The starting design is an 83-residue minibinder, and its target is a thioesterase family protein from Pseudomonadota, shown here as a sequence that may be one domain of the whole. Thioesterases are enzymes that cleave thioester bonds.

Target sequence: MLSTRRSLTVEFGHCDPSGIVFNPNYFQWLDFSVHALLAAAGLTLKGLVTERGMDGIPLVDMKAKFFAPSRWGDVLDLEVGFAKLHRSAFEIEHKVWNAGTLAMEAIETRVWTVFDHEAKRIKAKAIPDDIVALFTGEAKGD

Starting binder sequence: MKLLALEIEASPEVKKAFEEKVKRILKNSSGSTLSDIMKVAAALSEVQEEDGGDPPITIRVVFEADGMDIEEVKEILSEIRND

The two are predicted to dock like this:
């Protein structure tokens, strides 16, 4: 299934007073990685909302595992990819590497939603087949 | 927004300290999923040892998605576990 990588350098402002990354920053970086993964599929959230009738992809489940601290000045490699696709939900896997050592990993579950005008609320809907093909990496994201 | 479940795998001492902090976070929830995850993550930073000889720490948080029916979210997550 489709995946991509990005890198960043840990800045002083990401850290607690001891120079160790403050854990909330990992989750902000993971959120940025999800947008990068969509871009690798040729997609943006804005485009999906405006062109495909999607309401959003809300996060409903996050499992994170922390192995080792990262420090000011470290260069992190962030892997992000689709791990599993369901009818209306999909799992995204993250791995954050620090010089070849796994610092943390996470699996998050998001739901493909539309606004249901009859119910006047957002509801889960099956992921369109062409979007599924982009997520699996079987289709070109021209 | 409502936290539906919190699970932690850690030493008993870390687990106890973390769960106490999360209880306070839940009472003061902002209603934003990212903001609440970040508060849980901050609580974890407060209880982790700097030089860690401890096993890796695992957290899992489950949220009601804003605007979705809570029972729909539970049904979806149940279906995923059965796939």
């Amino acid at each position: 299934m489709l995946s991509t990588r990005r890198s960043l350098t840990v800045e002083f402002g990401h850290c607690d007073p001891s120079g160790i990354v403050f854990n909330p920053n990992y989750f902000q970086w993971l959120d940025f990685s999800v947008h990068a993964l969509l871009a690798a599929a040729g997609l943006t959230l804005k485009g999906l909302v405006t062109e495909r009738g999607m309401d959003g992809i809300p996060l409903v489940d996050m499992k994170a595992k922390f192995f080792a601290p990262s420090r000011w000045g470290d260069v992190l490699d962030l892997e992000v990819g689709f791990a599993k696709l369901h009818r209306s939900a999909f799992e995204i896997e993250h791995k954050v590497w620090n010089a070849g050592t796994l610092a943390m990993e996470a699996i998050e579950t998001r739901v493909w939603t539309v606004f249901d005008h009859e119910a006047k609320r957002i509801k889960a809907k099956a992921i369109p087949d062409d979007i599924v093909a982009l997520f699996t990496g079987e289709a070109k994201g021209d | 927004m409502k936290l539906l479940a919190l699970e932690i795998e850690a030493s008993p001492e870390v687990k106890k300290a973390f769960e106490e902090k999360v209880k306070r976070i839940l009472k003061n929830s902002s209603g934003s999923t990212l903001s609440d995850i970040m508060k849980v993550a901050a609580a974890l930073s407060e209880v982790q040892e700097e030089d860690g000889g401890d096993p890796p720490i695992t957290i899992r948080v489950v949220f009601e998605a804003d605007g979705m029916d809570i029972e729909e979210v539970k049904e979806i997550l149940s279906e995923i576990r059965n796939d």

Three parts of the binder meet the target. Helix 2 lies against the target's Asn23, Pro24 and Phe27, with binder residues Ile37, Met38, Ala41 and Ala42 supplying small and greasy contacts and Ser45 hydrogen-bonding to Asn23. Strand 2 pairs through its backbone with the target strand running from Val60 to Phe66. Helix 3 and the loop before it cover a patch that includes the target's Val60, Val111 and Ile122. Structures and outcomes here are all computed, never measured at the bench.

Each mutant below is built on the parent, meaning the best design so far.

### Mutant 1: Arg60 to Ile

When Arg60 is changed to Ile, binding to the target is predicted to persist unchanged, so the parent stays. Arg60 sits on binder strand 2, where it forms a salt bridge with the target's Asp61 and packs on Lys63. Ile60 keeps the Lys63 contact but, having no charge, cannot keep the salt bridge. Nearby, binder Met68 gains contacts with target Pro58 and Thr113, which may offset the loss.

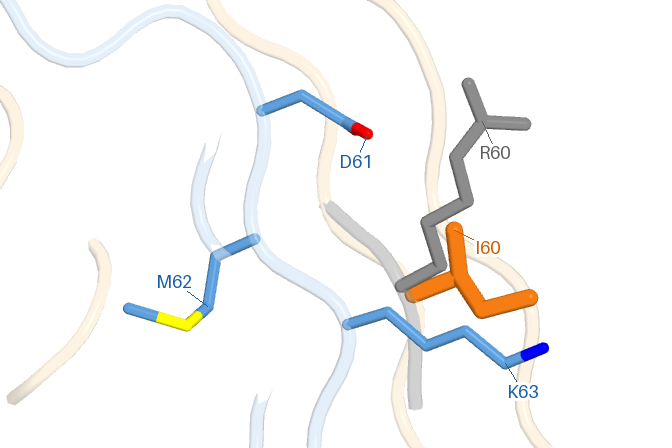
Arg60 to Ile beside target Asp61, Met62 and Lys63, with the old side chain gray, the new one orange and the target's residues blue. The close-ups each come from a single predicted structure, whose polar contacts are dashed; only those that persist from model to model count as bonds in the text.

### Mutant 2: Ile76 to Met, Leu77 to Met, Asp83 to Phe

Substitution set Ile76 to Met, Leu77 to Met and Asp83 to Phe; standing against the parent: predicted to match it. The parent is kept. On helix 3, Ile76 packs on target Val111; the longer Met76 also reaches Ser88 and Ala124. Met77 packs on Thr109, where Leu77 makes only slight contact. At the end of the chain, Asp83 gives up its hydrogen bond to His86, and Phe83 rests on Leu85 and Thr136 instead. Gains and losses plausibly cancel.

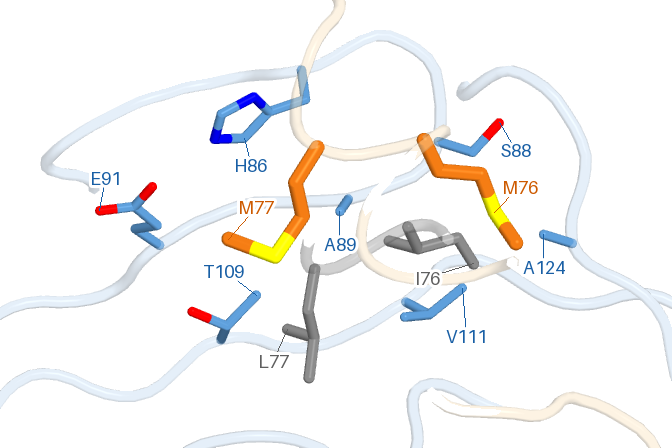
Ile76 to Met and Leu77 to Met near target His86, Ser88, Ala89, Glu91, Thr109, Val111 and Ala124.

### Mutant 3: Ile80 to Val

With the parent as the baseline, Ile80 to Val is predicted to keep affinity for the target level, and the parent does not change. Ile80, late in helix 3, packs on target His86. Val80 is slightly smaller but equally hydrophobic; it holds His86 and also touches Glu91. So similar a side chain would be expected to change little.

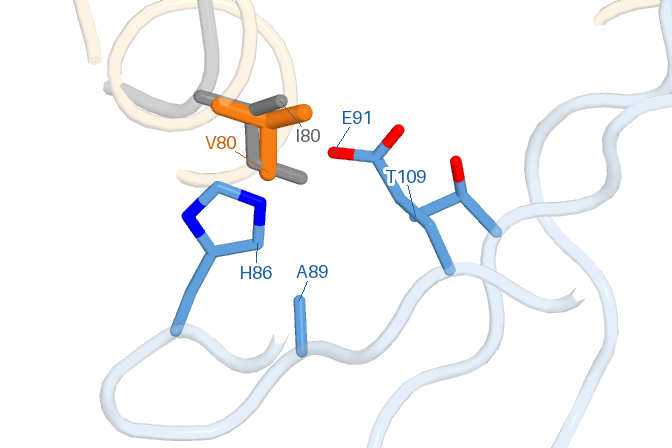
Ile80 to Val near target His86, Ala89, Glu91 and Thr109.

### Mutant 4: Ile59 to Leu

When Ile59 is changed to Leu, binding to the target is predicted to strengthen, and this mutant becomes the parent. Residue 59 is in the middle of binder strand 2. Its backbone hydrogen bond with target Ala64 survives, while the side chain's packing on Phe66 disappears. The listed contacts therefore do not explain the gain. Both residues are hydrophobic and equal in size, differing only in shape.

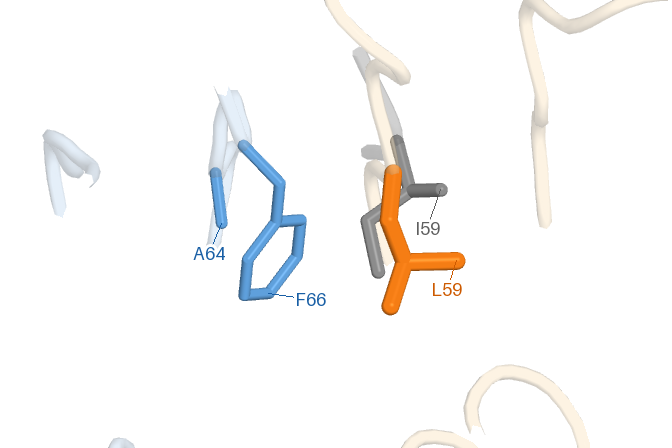
Ile59 to Leu beside target Ala64 and Phe66.

### Mutant 5: Leu6 to Val, Met68 to Phe

Substitution set Leu6 to Val and Met68 to Phe; standing against the parent: predicted to outperform it. It is carried forward. Residue 6, on strand 1, has no lasting contact with the target before or after. Met68, in the loop before helix 3, packs on target Ile122 and Ala124; Phe68 keeps both and adds Val111, Thr113 and Lys123. The broader aromatic side chain probably covers more of this patch, though the pair was not separated.

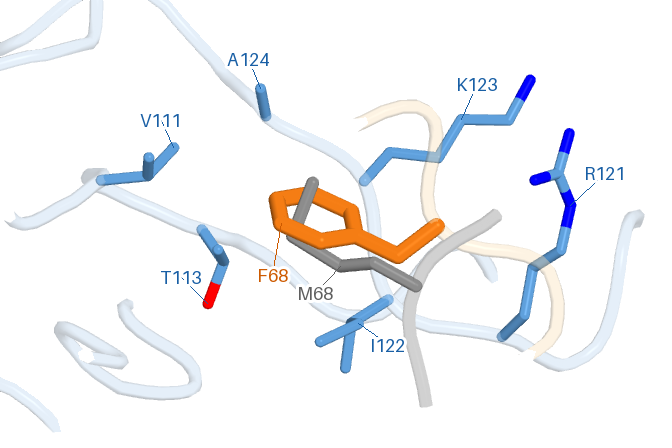
Met68 to Phe among target Val111, Thr113, Arg121, Ile122, Lys123 and Ala124.

### Mutant 6: Ala42 to Ile, Leu59 to Lys

With the parent as the baseline, Ala42 to Ile plus Leu59 to Lys is predicted to lower affinity for the target sharply. The parent is retained. In it, Ala42 on helix 2 packs on target Phe22 and Pro24, and Leu59 on strand 2 bonds through its backbone to Ala64. The mutant cannot be placed reliably on the target, so there are no new contacts to read. A charged Lys beside the hydrophobic Phe66 may be part of the problem, but the bulkier Ile42 is equally open to suspicion.

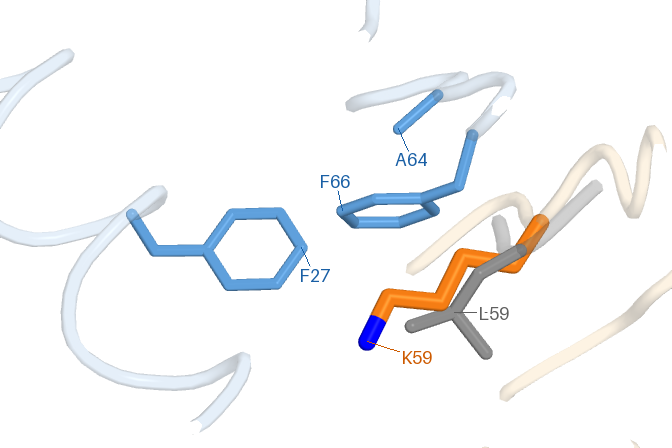
Leu59 to Lys near target Phe27, Ala64 and Phe66.

### Mutant 7: Ile37 to Val, Leu59 to Tyr, Ile70 to Glu

When Ile37 is changed to Val, Leu59 to Tyr and Ile70 to Glu, binding to the target is predicted to weaken greatly, and the parent stands. On helix 2, Val37 keeps Ile37's contact with target Phe27 but loses Leu59 of the target. On strand 2, Tyr59 keeps the backbone bond to Ala64 and even adds packing on Phe27, Ala64 and Phe66. Residue 70, on helix 3, has no lasting target contact in either form. These contacts do not account for so large a loss.

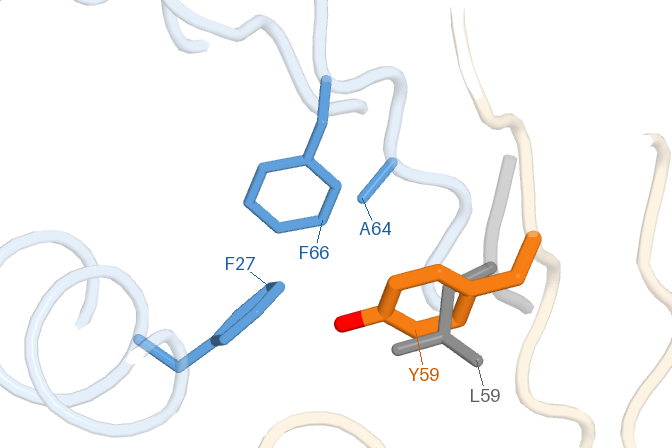
Leu59 to Tyr near target Phe27, Ala64 and Phe66.

### Mutant 8: Leu34 to Phe, Ile37 to Phe

Substitution set Leu34 to Phe and Ile37 to Phe; standing against the parent: predicted to match it. The parent is unchanged. Both residues lie on helix 2. Leu34 packs on target Phe27 and Asp31, but Phe34 settles on nothing. Phe37 still packs on Phe27 while letting go of target Leu59. Ser45 and Phe63 of the binder pick up small contacts elsewhere, which may compensate.

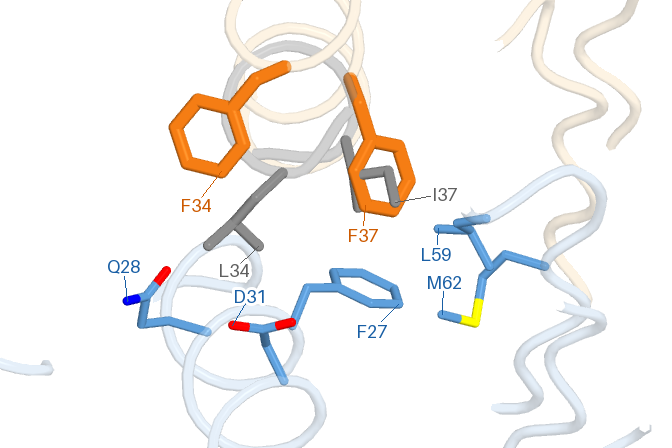
Leu34 to Phe and Ile37 to Phe near target Phe27, Gln28, Asp31, Leu59 and Met62.

### Mutant 9: Ser45 to Trp, Gly67 to Trp

With the parent as the baseline, Ser45 to Trp plus Gly67 to Trp is predicted to lower affinity for the target, so the parent remains. On helix 2, Ser45 hydrogen-bonds to both the side chain and the backbone of target Asn23. Trp45 loses those bonds and turns to Asp16, still touching Phe22. In the loop before helix 3, Gly67 gives up a backbone hydrogen bond to Arg121, and Trp67 packs on Ile122. The likely cost is small, well-fitted polar contacts traded for bulk, with neither site isolated.

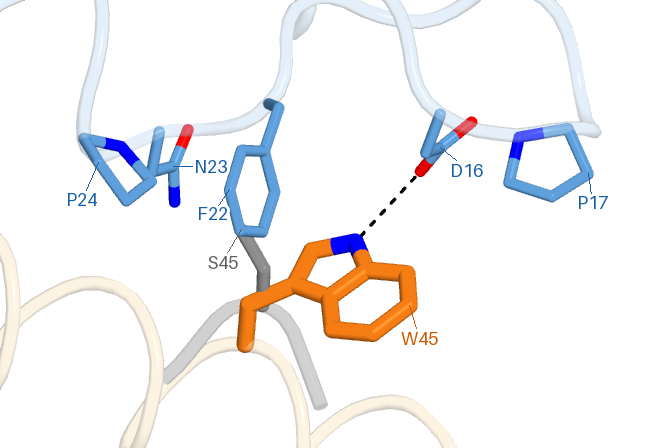
Ser45 to Trp near target Asp16, Pro17, Phe22, Asn23 and Pro24.

### Mutant 10: Val61 to Met, Gly67 to Gln, Ile80 to Glu

When Val61 is changed to Met, Gly67 to Gln and Ile80 to Glu, binding to the target is predicted to persist unchanged. The parent stays in place. Met61, on strand 2, keeps the backbone pairing and packing with target Met62 and reaches Phe27 as well. Gln67 swaps a backbone bond to Arg121 for packing on it. Glu80 leaves His86 and only grazes Arg87. The longer Met61 may make up for what is lost at the other sites.

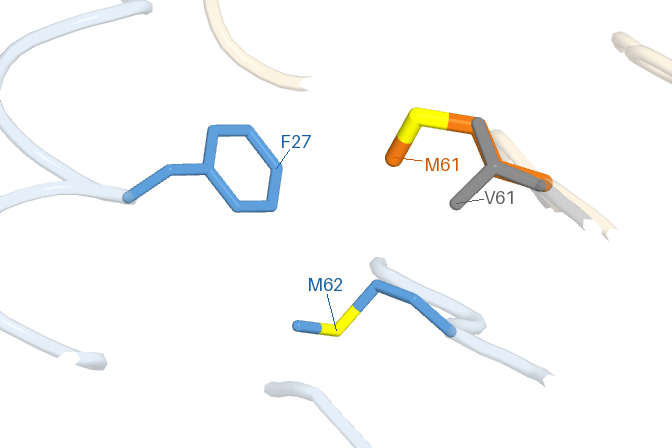
Val61 to Met beside target Phe27 and Met62.

### Mutant 11: Leu44 to Met, Ile80 to Tyr

Substitution set Leu44 to Met and Ile80 to Tyr; standing against the parent: predicted to match it. Nothing is carried forward. Met44, on helix 2, packs on target Phe66 just as Leu44 does, as expected of two flexible hydrophobic side chains. Tyr80, on helix 3, loses His86 and makes only slight contact with Arg87.

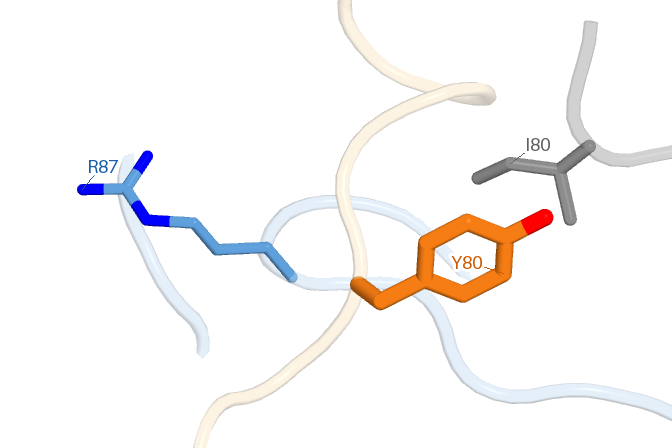
Ile80 to Tyr near target Arg87, with the old binder laid onto the new pose.

### Mutant 12: Glu49 to Met, Asp83 to Ser

With the parent as the baseline, Glu49 to Met plus Asp83 to Ser is predicted to raise affinity for the target, and the double mutant becomes the parent. Glu49, near the end of helix 2, sits close to target Asp16, negative facing negative. Met49 packs on Asp16 and Pro17 instead. Removing that repulsion is a plausible reason, although the pair was not split. Residue 83 has no lasting contact before or after.

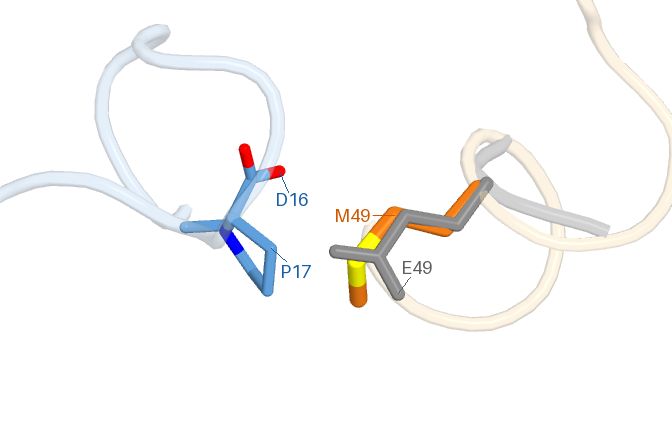
Glu49 to Met beside target Asp16 and Pro17.

### Mutant 13: Pro55 to Ile, Phe68 to Met, Ile80 to Val

When Pro55 is changed to Ile, Phe68 to Met and Ile80 to Val, binding to the target is predicted to weaken. The parent is kept. Ile55, in the loop before strand 2, still packs on target Phe67. Met68 holds Ile122 and Lys123 and gains Ala124, but loses Val111 and Thr113. Val80 keeps Glu91 and adds His86. The narrower reach of Met68 is a reasonable suspect, not a proven one.

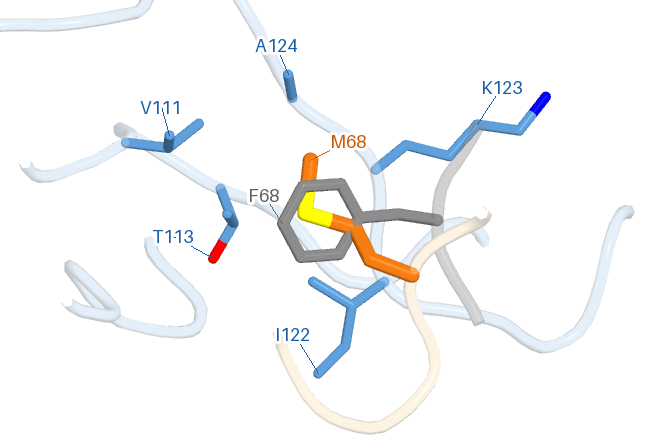
Phe68 to Met among target Val111, Thr113, Ile122, Lys123 and Ala124.

### Mutant 14: Arg60 to His, Phe63 to Met

Substitution set Arg60 to His and Phe63 to Met; standing against the parent: predicted to underperform it. The parent is retained. Both residues are on strand 2. His60 replaces the salt bridge to target Asp61 with a hydrogen bond and still packs on Lys63. Met63 keeps its backbone bond to Val60 and its packing on Leu59, but loses side-chain packing on Val60. Since Ile60 lost the same salt bridge without penalty, the contacts do not settle the cause.

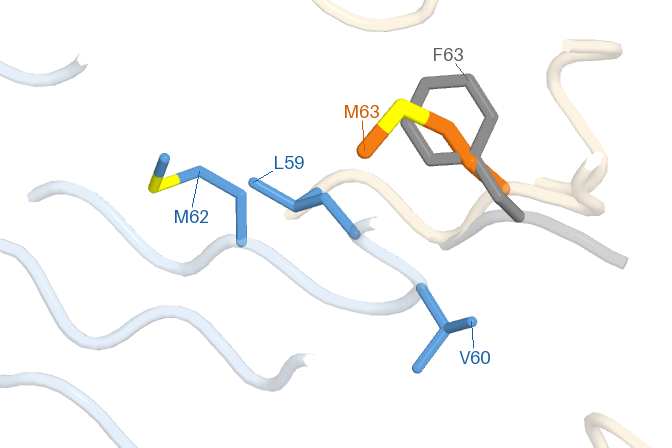
Phe63 to Met near target Leu59, Val60 and Met62.

### Mutant 15: Phe63 to Met, Glu64 to Ala, Ile80 to Val

With the parent as the baseline, Phe63 to Met, Glu64 to Ala and Ile80 to Val together are predicted to raise affinity for the target. The triple mutant becomes the parent. Here Met63 keeps everything Phe63 has: packing on target Leu59 and Val60, and the backbone bond to Val60. Residue 64, in the next loop, touches nothing steadily in either form. Val80 moves from Glu91 to His86. Binder Gly67 also gains backbone pairing with Ile122, which may help; no single substitution can claim the gain.

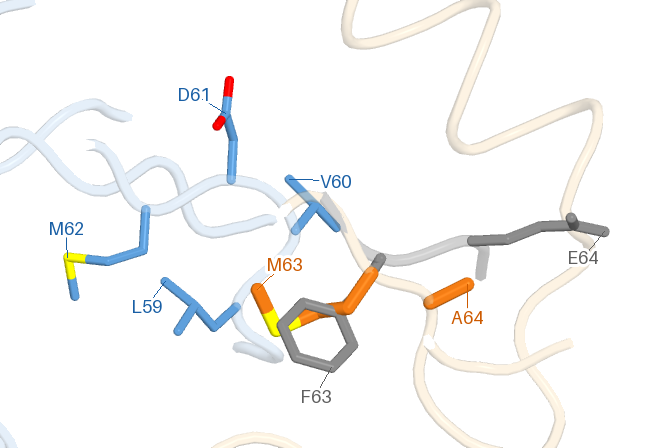
Phe63 to Met and Glu64 to Ala near target Leu59, Val60, Asp61 and Met62.

### Mutant 16: Ile57 to Val, Glu72 to Tyr, Leu77 to Ala

When Ile57 is changed to Val, Glu72 to Tyr and Leu77 to Ala, binding to the target is predicted to weaken greatly, so the parent stands. Val57, on strand 2, keeps its backbone pairing with target Phe66. On helix 3, Tyr72 packs on Ala124 but loses Glu72's hydrogen bond to that residue's backbone, and Ala77 no longer packs on Val60. The whole binder shifts, and Met49 loses Asp16 and Pro17. Ala77 is probably too short to hold its place, though the three changes came together.

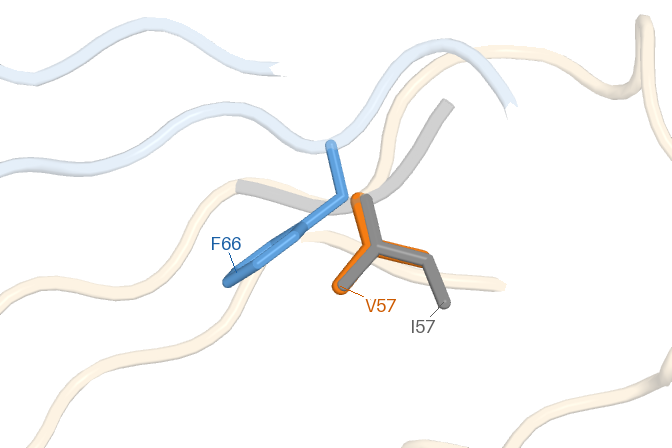
Ile57 to Val beside target Phe66.

### The best design

The overall best is mutant 15, predicted to be far better than the starting design. It carries Leu6 to Val, Glu49 to Met, Ile59 to Leu, Phe63 to Met, Glu64 to Ala, Met68 to Phe, Ile80 to Val and Asp83 to Ser.

Final binder sequence: MKLLAVEIEASPEVKKAFEEKVKRILKNSSGSTLSDIMKVAAALSEVQMEDGGDPPITLRVVMAADGFDIEEVKEILSEVRNS

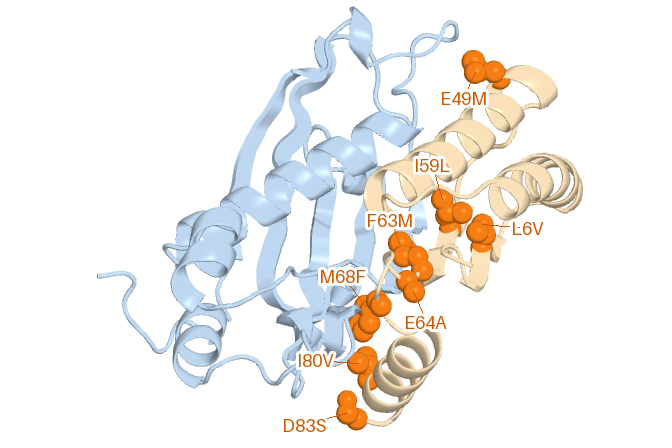
The whole final complex, target pale blue and binder pale orange, with the side chains that differ from the start as orange spheres.

### What this target wants from a binder

The predictions favor a strand that pairs with target residues Val60 to Phe66, flanked by two helices. On that strand, Leu is the best choice tried at position 59; Lys and Tyr both appear in sets that fall badly, though never alone. Position 60 tolerates Ile, so its salt bridge to Asp61 looks dispensable. Met at 63 is acceptable in the best design, but its own effect is unknown.

On helix 2, small residues at 41 and 42 fit against Asn23, Pro24 and Phe22, and Ser45 suits Asn23 with compact hydrogen bonds. Trp at 45 and Ile at 42 are best avoided, with the caution that each was tested alongside another change. Near Asp16, an uncharged, hydrophobic residue such as Met49 looks preferable to an acid.

Around Val111, Thr113 and Ile122, a broad hydrophobic side chain at 68 is favored: Phe appears in a set that gains, and its return to Met in one that loses. On helix 3, position 77 seems to need a side chain long enough to reach the target, as Leu or Met can, and Glu72 is worth keeping for its bond to the backbone of Ala124. Position 80 is forgiving, with Val matching Ile when tested alone.

The broader lesson is that added contact is no guarantee: Tyr59 touches more of the target than Leu59, yet its set is predicted to bind far worse.